Designing a minibinder against spore coat protein Z

A loop phenylalanine is the landmark of this site on spore coat protein Z from Bacillaceae. An arginine sits beside it, and nearby strands mix aliphatic and charged side chains.

Target sequence: MSIHKRKIRKCGCWKSGCNRCATRPSNCCKRSPQNEARCECRSEFAGLKVQNGGFIEGNLCTICRFGIELGYTAPGLDFQAVLLETATCPLNNTMRAIGIGRLSGRLVDFELNLRQNPNTIRLRVFKCQETFIDTTFRGSEVARVFIIRCPR

Starting binder, 92 residues: NLADRPFNFKTDEEFIKFADAVVAEVKGKKVSELSDDEKSLVKLMLAELYNAALSGLSKEKRSLLLALAKIFGVEPSDDPFVMIYKIFEIVQ

The predicted pose of the binder on its target:
Amino acid sequence: MSIHKRKIRKCGCWKSGCNRCATRPSNCCKRSPQNEARCECRSEFAGLKVQNGGFIEGNLCTICRFGIELGYTAPGLDFQAVLLETATCPLNNTMRAIGIGRLSGRLVDFELNLRQNPNTIRLRVFKCQETFIDTTFRGSEVARVFIIRCPR
Amino acid sequence: NLADRPFNFKTDEEFIKFADAVVAEVKGKKVSELSDDEKSLVKLMLAELYNAALSGLSKEKRSLLLALAKIFGVEPSDDPFVMIYKIFEIVQ
């Protein structure tokens, strides 16, 4: 039973010459020397369910634990990720991220699964054995999913 | 219950009160003795300290970070991000 949950603009380790690093230091750009784990991949994604107003947006890097961007809103629901505990890209076109966040002020865990071709975004928000959100964006609901291997 | 507290701190005073309580709760415990909730609270405290460190930690917040480093056996560093990441890896 594993569960780990700003406004801070962060450099994603997205591209050669990352624009966010150039204009604002990010967690990825401020890595300590003793943290030799390499970024595996980065993602940027967004989705909207026009019928019920569900909206998801995020920008993640597999080694960026803090200052992450991942949010989901829907009527009566406001989820914001706080930190990443685990993030991996098992295939070039997939990302799985697990962490801790807030759902309307309550500490919760989340699991995010991204895939390209076909594009899907799945978010689970839960605590212990209770699931509060389990939503999947697909087809026309996905504005974008980009998953790119980090530079070396 | 610390796990039930709001985690959207509007003032430094709210954060300091939360952080003091977390430090008190985990002081004297090995990582193996921490509950999943206690680990989550430490991780959330680290996330707030990370955000603060982007603009430079106050003396008070730096003292809190040093207290966590001492509890978890992390060598003090002039670079707060070094300490934050090391503590995180230990607690995870």

At the start, binder helices 2 and 4 surround target F66, while the binder's N-terminal loop reaches target R102 and L107. All structures here are models, and all outcomes are computed from them rather than measured. Changes always refer to the binder, and each candidate is built on and compared with the best design so far.

1. N51H/K86F/F88V. In helix 2, N51 grazes target G67. In helix 4, K86 has no regular partner, while F88 rests against target R65, F66 and L83. The candidate scores far below the start and cannot be placed reliably on the target. Valine probably leaves the ring's hydrophobic berth underfilled, though the other changes may contribute.

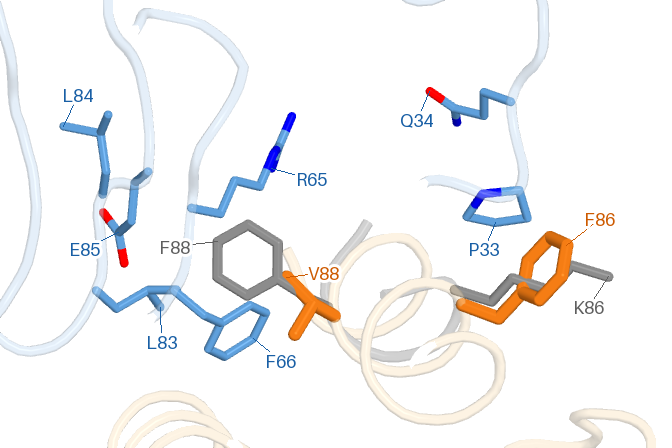
F88V and K86F near target R65, F66 and L83, with old side chains gray, new ones orange and target residues blue. In every panel, a dashed line is a polar contact in that particular model; some don't hold up in repeat predictions, and the text doesn't count them.

2. D36E/N51T/K86W. D36 in helix 2 and K86 make no lasting contact, and N51 brushes target G67. This ranks worse than the start. The binder moves, T51 loses contact, and E36 and W86 only skim target K10 and Q34, respectively. Binder Q92 gains a hydrogen bond to target R65, so the contacts offer no clear explanation.

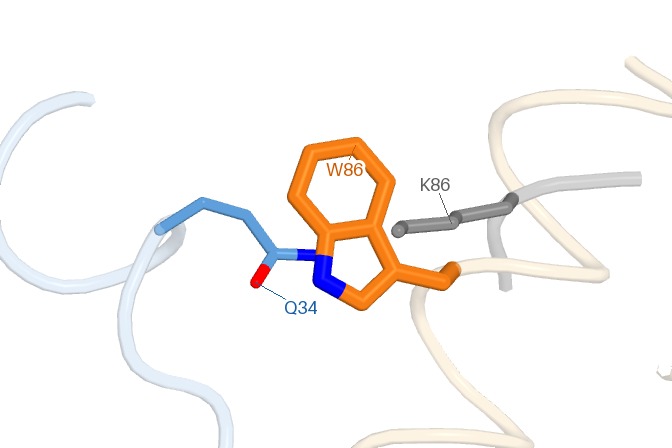
K86W beside target Q34.

3. N8R/L44E. Loop residue N8 just reaches target R102, and L44 in helix 2 lies against target V82 and L107. The modelled interface deteriorates sharply. E44 forms a salt bridge with target R102 but leaves target V82, and R8 finds no partner. Binder F7 loses target L107, and binder E89 its bridge to target R65. A carboxylate probably suits this nonpolar patch poorly, even when paired.

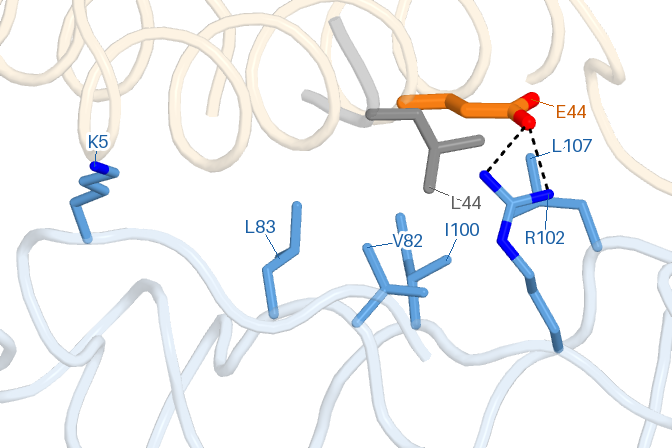
L44E among target V82, R102 and L107.

4. S40R/Y50Q/V82T. In helix 2, S40 grazes target I100, while Y50 contacts target F66 and hydrogen-bonds to the backbone of target N27. The binder's own V82, in helix 4, is unengaged. The candidate underperforms the start in silico. R40 meets target I100 and pairs with target D109, but binder D37 loses its bridge to target K127. Q50 keeps target F66 without the hydrogen bond, and T82 brushes target P33. The lost polar contacts may outweigh the new one.

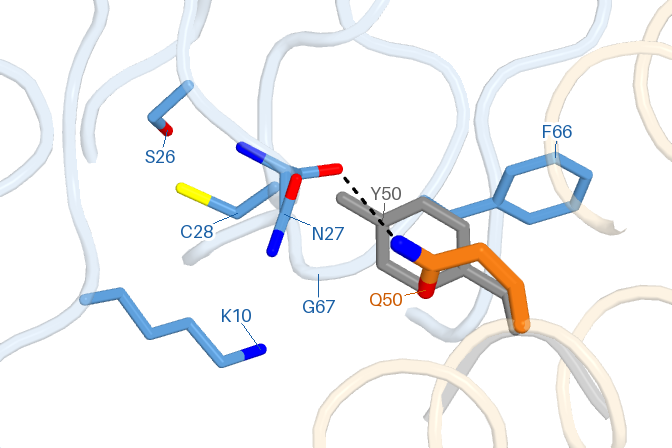
Y50Q near target N27, F66 and G67.

5. E48A/Y85R/E89F. E48 in helix 2 lightly touches target R102. In helix 4, Y85 leans on target R65 and F66, and E89 pairs with that arginine. The result is far inferior by the score, with no dependable binding geometry. Removing a ring and an acid while adding positive charge beside target R65 is a plausible cause.

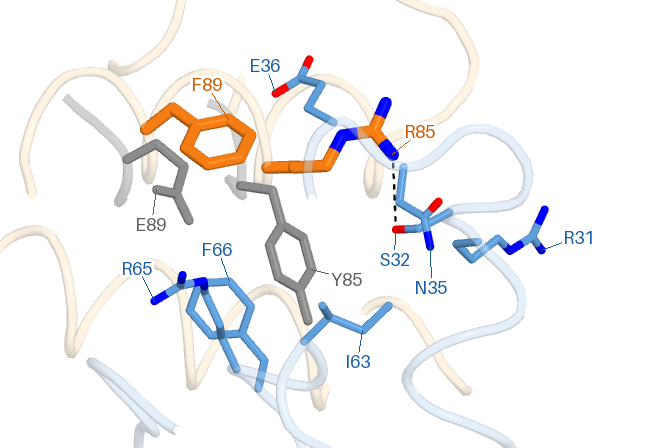
Y85R and E89F around target R65 and F66.

6. F7H/S40D. Loop residue F7 lies against target R102 and L107, its backbone hydrogen-bonded to the arginine, and S40 grazes target I100. This scores above the start, and both changes carry forward. H7 retains the hydrogen bond and the leucine contact, adding a backbone-to-backbone bond with target G105. D40 meets target I100 and forms a salt bridge with target K127, despite nearby target acids E85 and D109. Either new polar link could explain the gain.

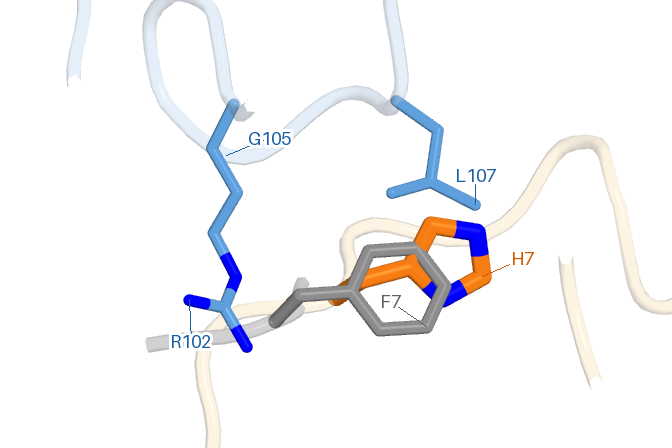
F7H beside target R102, G105 and L107.

7. D40F/D79P/E89D. D40 contacts target I100 and K127, loop residue D79 has no partner, and E89 pairs with target R65. The candidate ranks far worse than candidate 6. F40 covers target I100 and L107, P79 stays free, and the shorter D89 only skims target Q34. As the binder moves, its H7 loses the bond to target G105. Giving up both salt bridges likely costs more than the added packing returns.

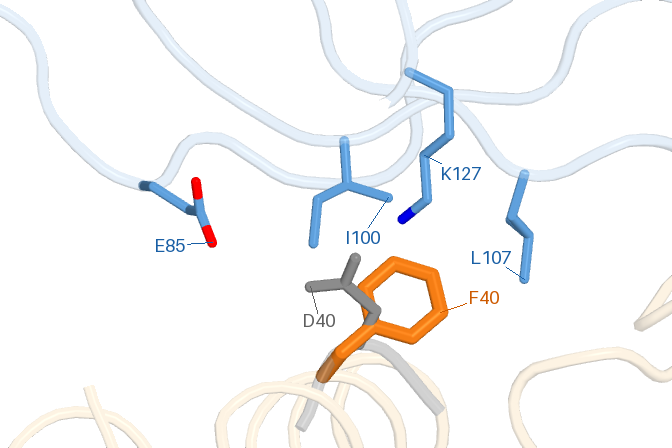
D40F among target E85, I100, L107 and K127.

8. F9Y/Y85L/E89N. Loop residue F9 brushes target R102, Y85 rests on target P33, R65 and F66, and E89 bridges to target R65. Against candidate 6, the modelled interface deteriorates greatly. In the altered pose, Y9 behaves much like its predecessor, but L85 and N89 both disengage. As in candidate 5, a weakened hold around target R65 seems responsible, though positions 85 and 89 cannot be separated.

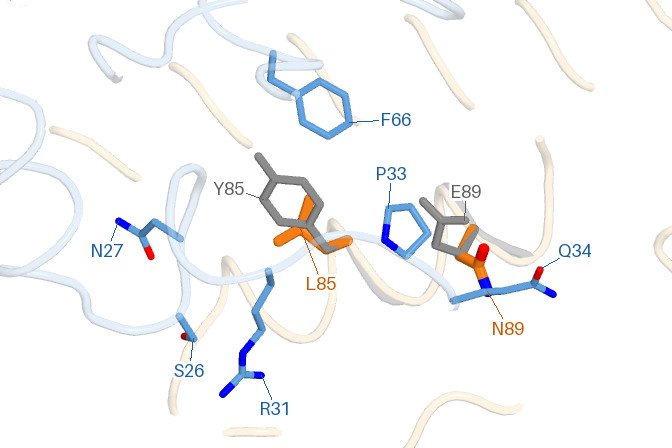
Y85L and E89N near target P33, Q34 and F66, with the old binder overlaid on the new pose.

9. N8H/A47W. N8 skims target R102, S104 and G105, and A47 in helix 2 sits against target F66. This scores far below the best design so far. H8 loses contact, while W47 touches target F66 and V82 and hydrogen-bonds to the latter's backbone. The binder is displaced, and its Y50 leaves target G67, suggesting that the indole is too bulky here.

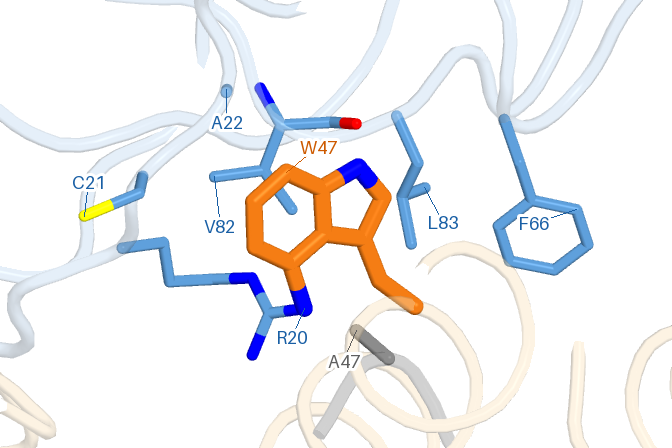
A47W beside target F66, V82 and L83.

10. R5Q/A47S/K59D. A47 contacts target F66, whereas R5 in the loop and K59 in helix 3 have no consistent partners. The candidate outperforms candidate 6 in silico, and all three changes are kept. S47 holds the phenylalanine contact and hydrogen-bonds to the backbone of target V82. Q5 grazes target G105 and R106, and D59 remains free. The binder resettles, bringing its P6, K43 and L44 against target G105, L83 and V82, respectively. A small hydroxyl plausibly reaches the backbone without crowding, although its effect is not isolated.

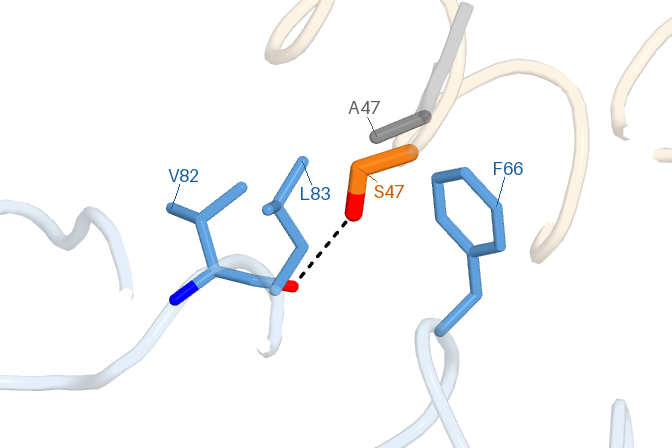
A47S beside target F66, V82 and L83.

11. K61E/I90K. Neither K61 in helix 3 nor I90 in helix 4 engages the target. The result ranks about level with candidate 10, which stays the best design so far. Both new side chains also remain off the interface, which may explain the tie. In an adjusted pose, binder D12, F15 and E48 reach target R6 with no evident benefit.

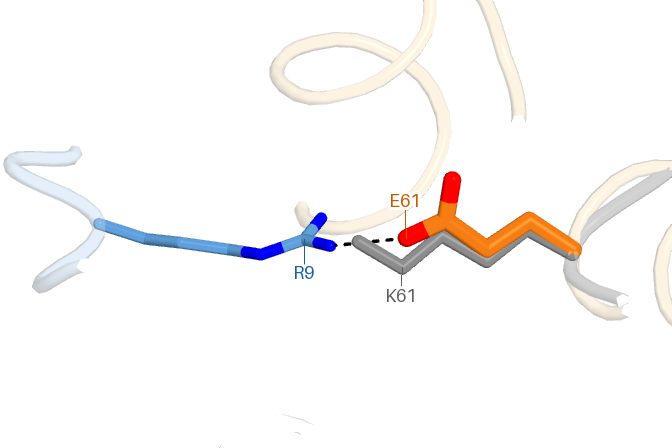
K61E and target R9, with the old binder overlaid on the new pose.

12. P6F/L44I/N51Q. Loop residue P6 rests on target G105 and R106, L44 contacts target V82 and L107, and N51 brushes target G67. By the score, this is inferior to candidate 10. I44 and Q51 keep the same partners, but F6 turns to target R102 and L107. Binder N8 also meets that arginine, yet binder H7 and S47 lose their bonds to target G105 and V82, and binder K43 leaves target L83. Losing proline's rigidity or adding isoleucine's branching may disturb the fit.

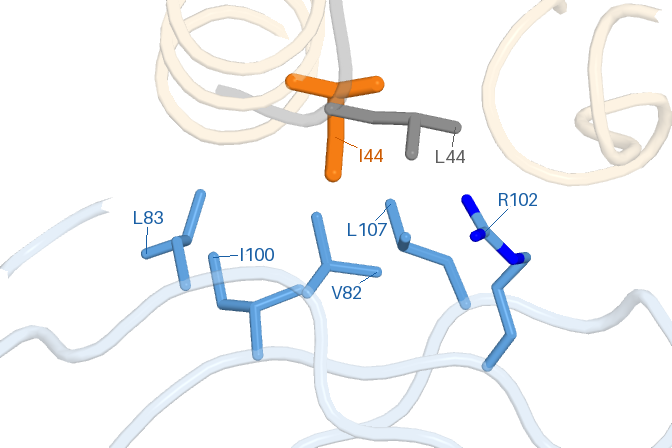
L44I among target V82, I100 and L107.

13. N8T/D40E/Q92M. N8 skims target R102, S104 and G105, D40 engages target I100 and K127, and terminal Q92 hydrogen-bonds to the backbone of target E85. The candidate ranks far worse. T8 stays marginal and E40 keeps the salt bridge, while M92 trades the hydrogen bond for contact with target R65. Binder P6, D37 and L44 lose target G105, K127 and V82, respectively. The longer acid or the missing amide may pull the binder out of register.

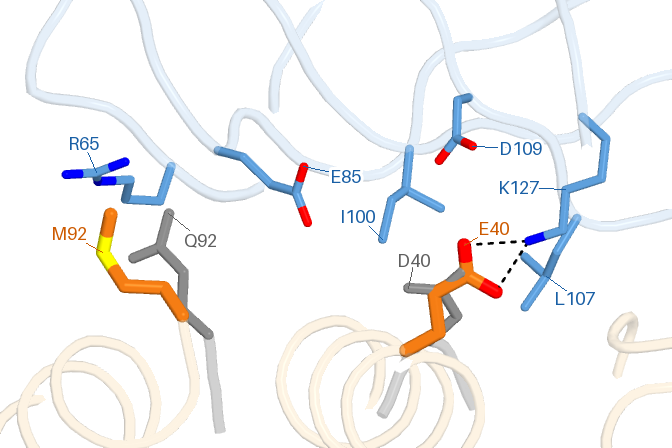
D40E and Q92M with target R65, E85, I100 and K127.

14. H7Y/K43E. The H7 backbone bonds to target R102 and G105. K43 in helix 2 lies along target L83 and I100 and pairs with target E85. The modelled interface deteriorates severely. Y7 preserves both bonds and touches target L107, but E43 now faces a like charge in target E85, whose backbone bond with binder Q92 disappears. Repulsion replacing a salt bridge is the likeliest cause.

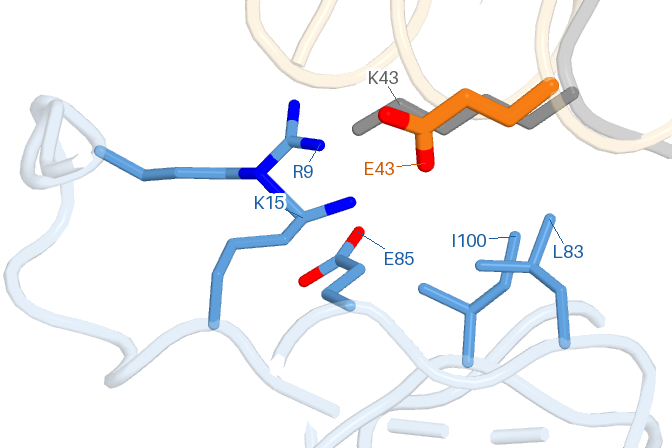
K43E near target L83, E85 and I100.

15. L41A/F81L/I84M. L41 in helix 2 grazes target L107, and in helix 4, F81 contacts target K30 and I84 target F66. This scores below candidate 10. A41 and M84 retain their partners, while L81 merely brushes target R31. Binder P6 and S47 slip off target G105 and F66, though binder H7, N8 and Y85 gain contacts. These mixed effects leave the cause unclear.

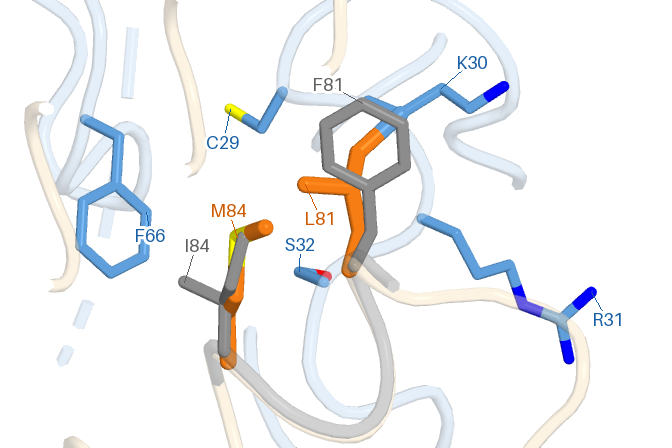
F81L and I84M near target K30, R31 and F66.

16. S47A/L54K. S47 touches target F66 and bonds to the backbone of target V82, while L54 in helix 2 is unengaged. In silico, the candidate underperforms the best design so far. A47 keeps the ring contact but has no hydroxyl for the bond, and K54 just reaches target G67. This supports a role for serine in candidate 10, although the lysine may share responsibility.

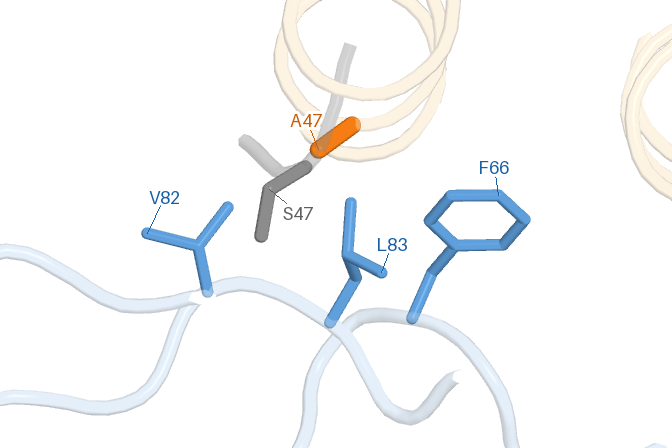
S47A beside target F66, V82 and L83.

17. D40Y/L46M. D40 contacts target I100 and K127, and L46 in helix 2 leans on target F66. The pair ranks worse than candidate 10. M46 keeps its contact, and Y40 covers target I100 and L107 and hydrogen-bonds to target K127. That lysine also loses its bridge with binder D37, and binder P6 and H7 lose their links to target G105. A large neutral ring seems a poor substitute for the short acid.

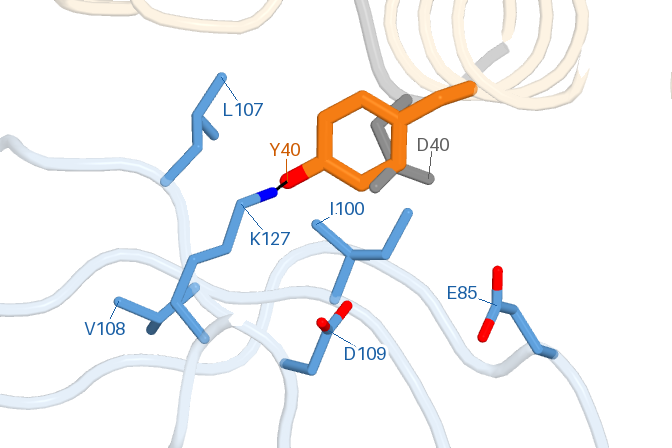
D40Y among target I100, L107 and K127.

18. D4Q/N8Y. In the loop, the D4 backbone hydrogen-bonds to target R106, and N8 skims target R102, S104 and G105. The candidate scores below the best design so far. Y8 settles against target R102 and G105, and binder Y85 gains target S32, but Q4 disengages. Since the lost bond involves the backbone, a repositioned loop may be the cause.

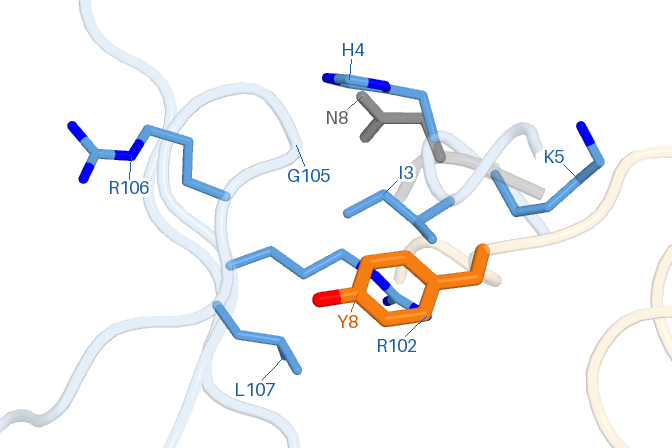
N8Y near target R102, G105 and R106.

The overall best is candidate 10, which carries R5Q/F7H/S40D/A47S/K59D. It ranks better than the start, and its interface is predicted with confidence.

Final sequence: NLADQPHNFKTDEEFIKFADAVVAEVKGKKVSELSDDEKDLVKLMLSELYNAALSGLSDEKRSLLLALAKIFGVEPSDDPFVMIYKIFEIVQ

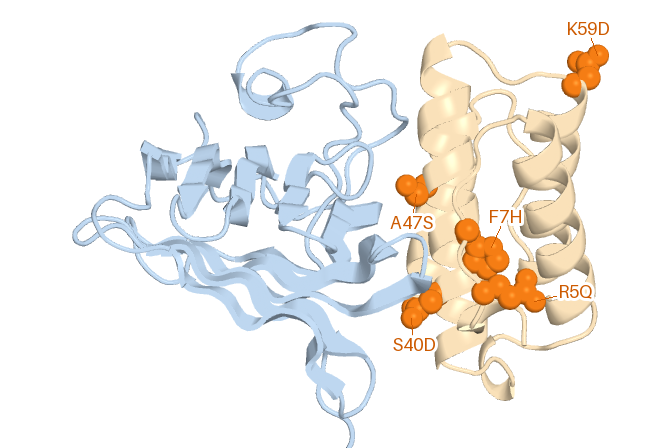
The final complex, with the target pale blue, the binder pale orange and side chains that differ from the start as orange spheres.

The predictions favor a hydrophobic collar around target F66, built from binder L46, Y50, I84, Y85 and F88, with the last two rings also covering target R65. Within it, position 47 does best with a small hydrogen-bonding side chain that reaches the backbone of target V82. Along the strands, they favor leucine at binder 44 for target V82 and L107, lysine at 43 for target E85, and aspartates at 37 and 40 for target K127. Binder E48 pairs with target R102, and binder Q92 bonds to the backbone of target E85. The favored loop lays binder D4, P6 and H7 along target R102, G105 and R106, largely through backbone hydrogen bonds.

Because changes come in groups, single-position preferences remain inferences. The predictions disfavor acids at binder 43 and 44, longer side chains at 40, bulk at 47, and removal of the rings at 50, 85 or 88. They also repeatedly rank a design lower when it gains a new contact at the expense of established ones.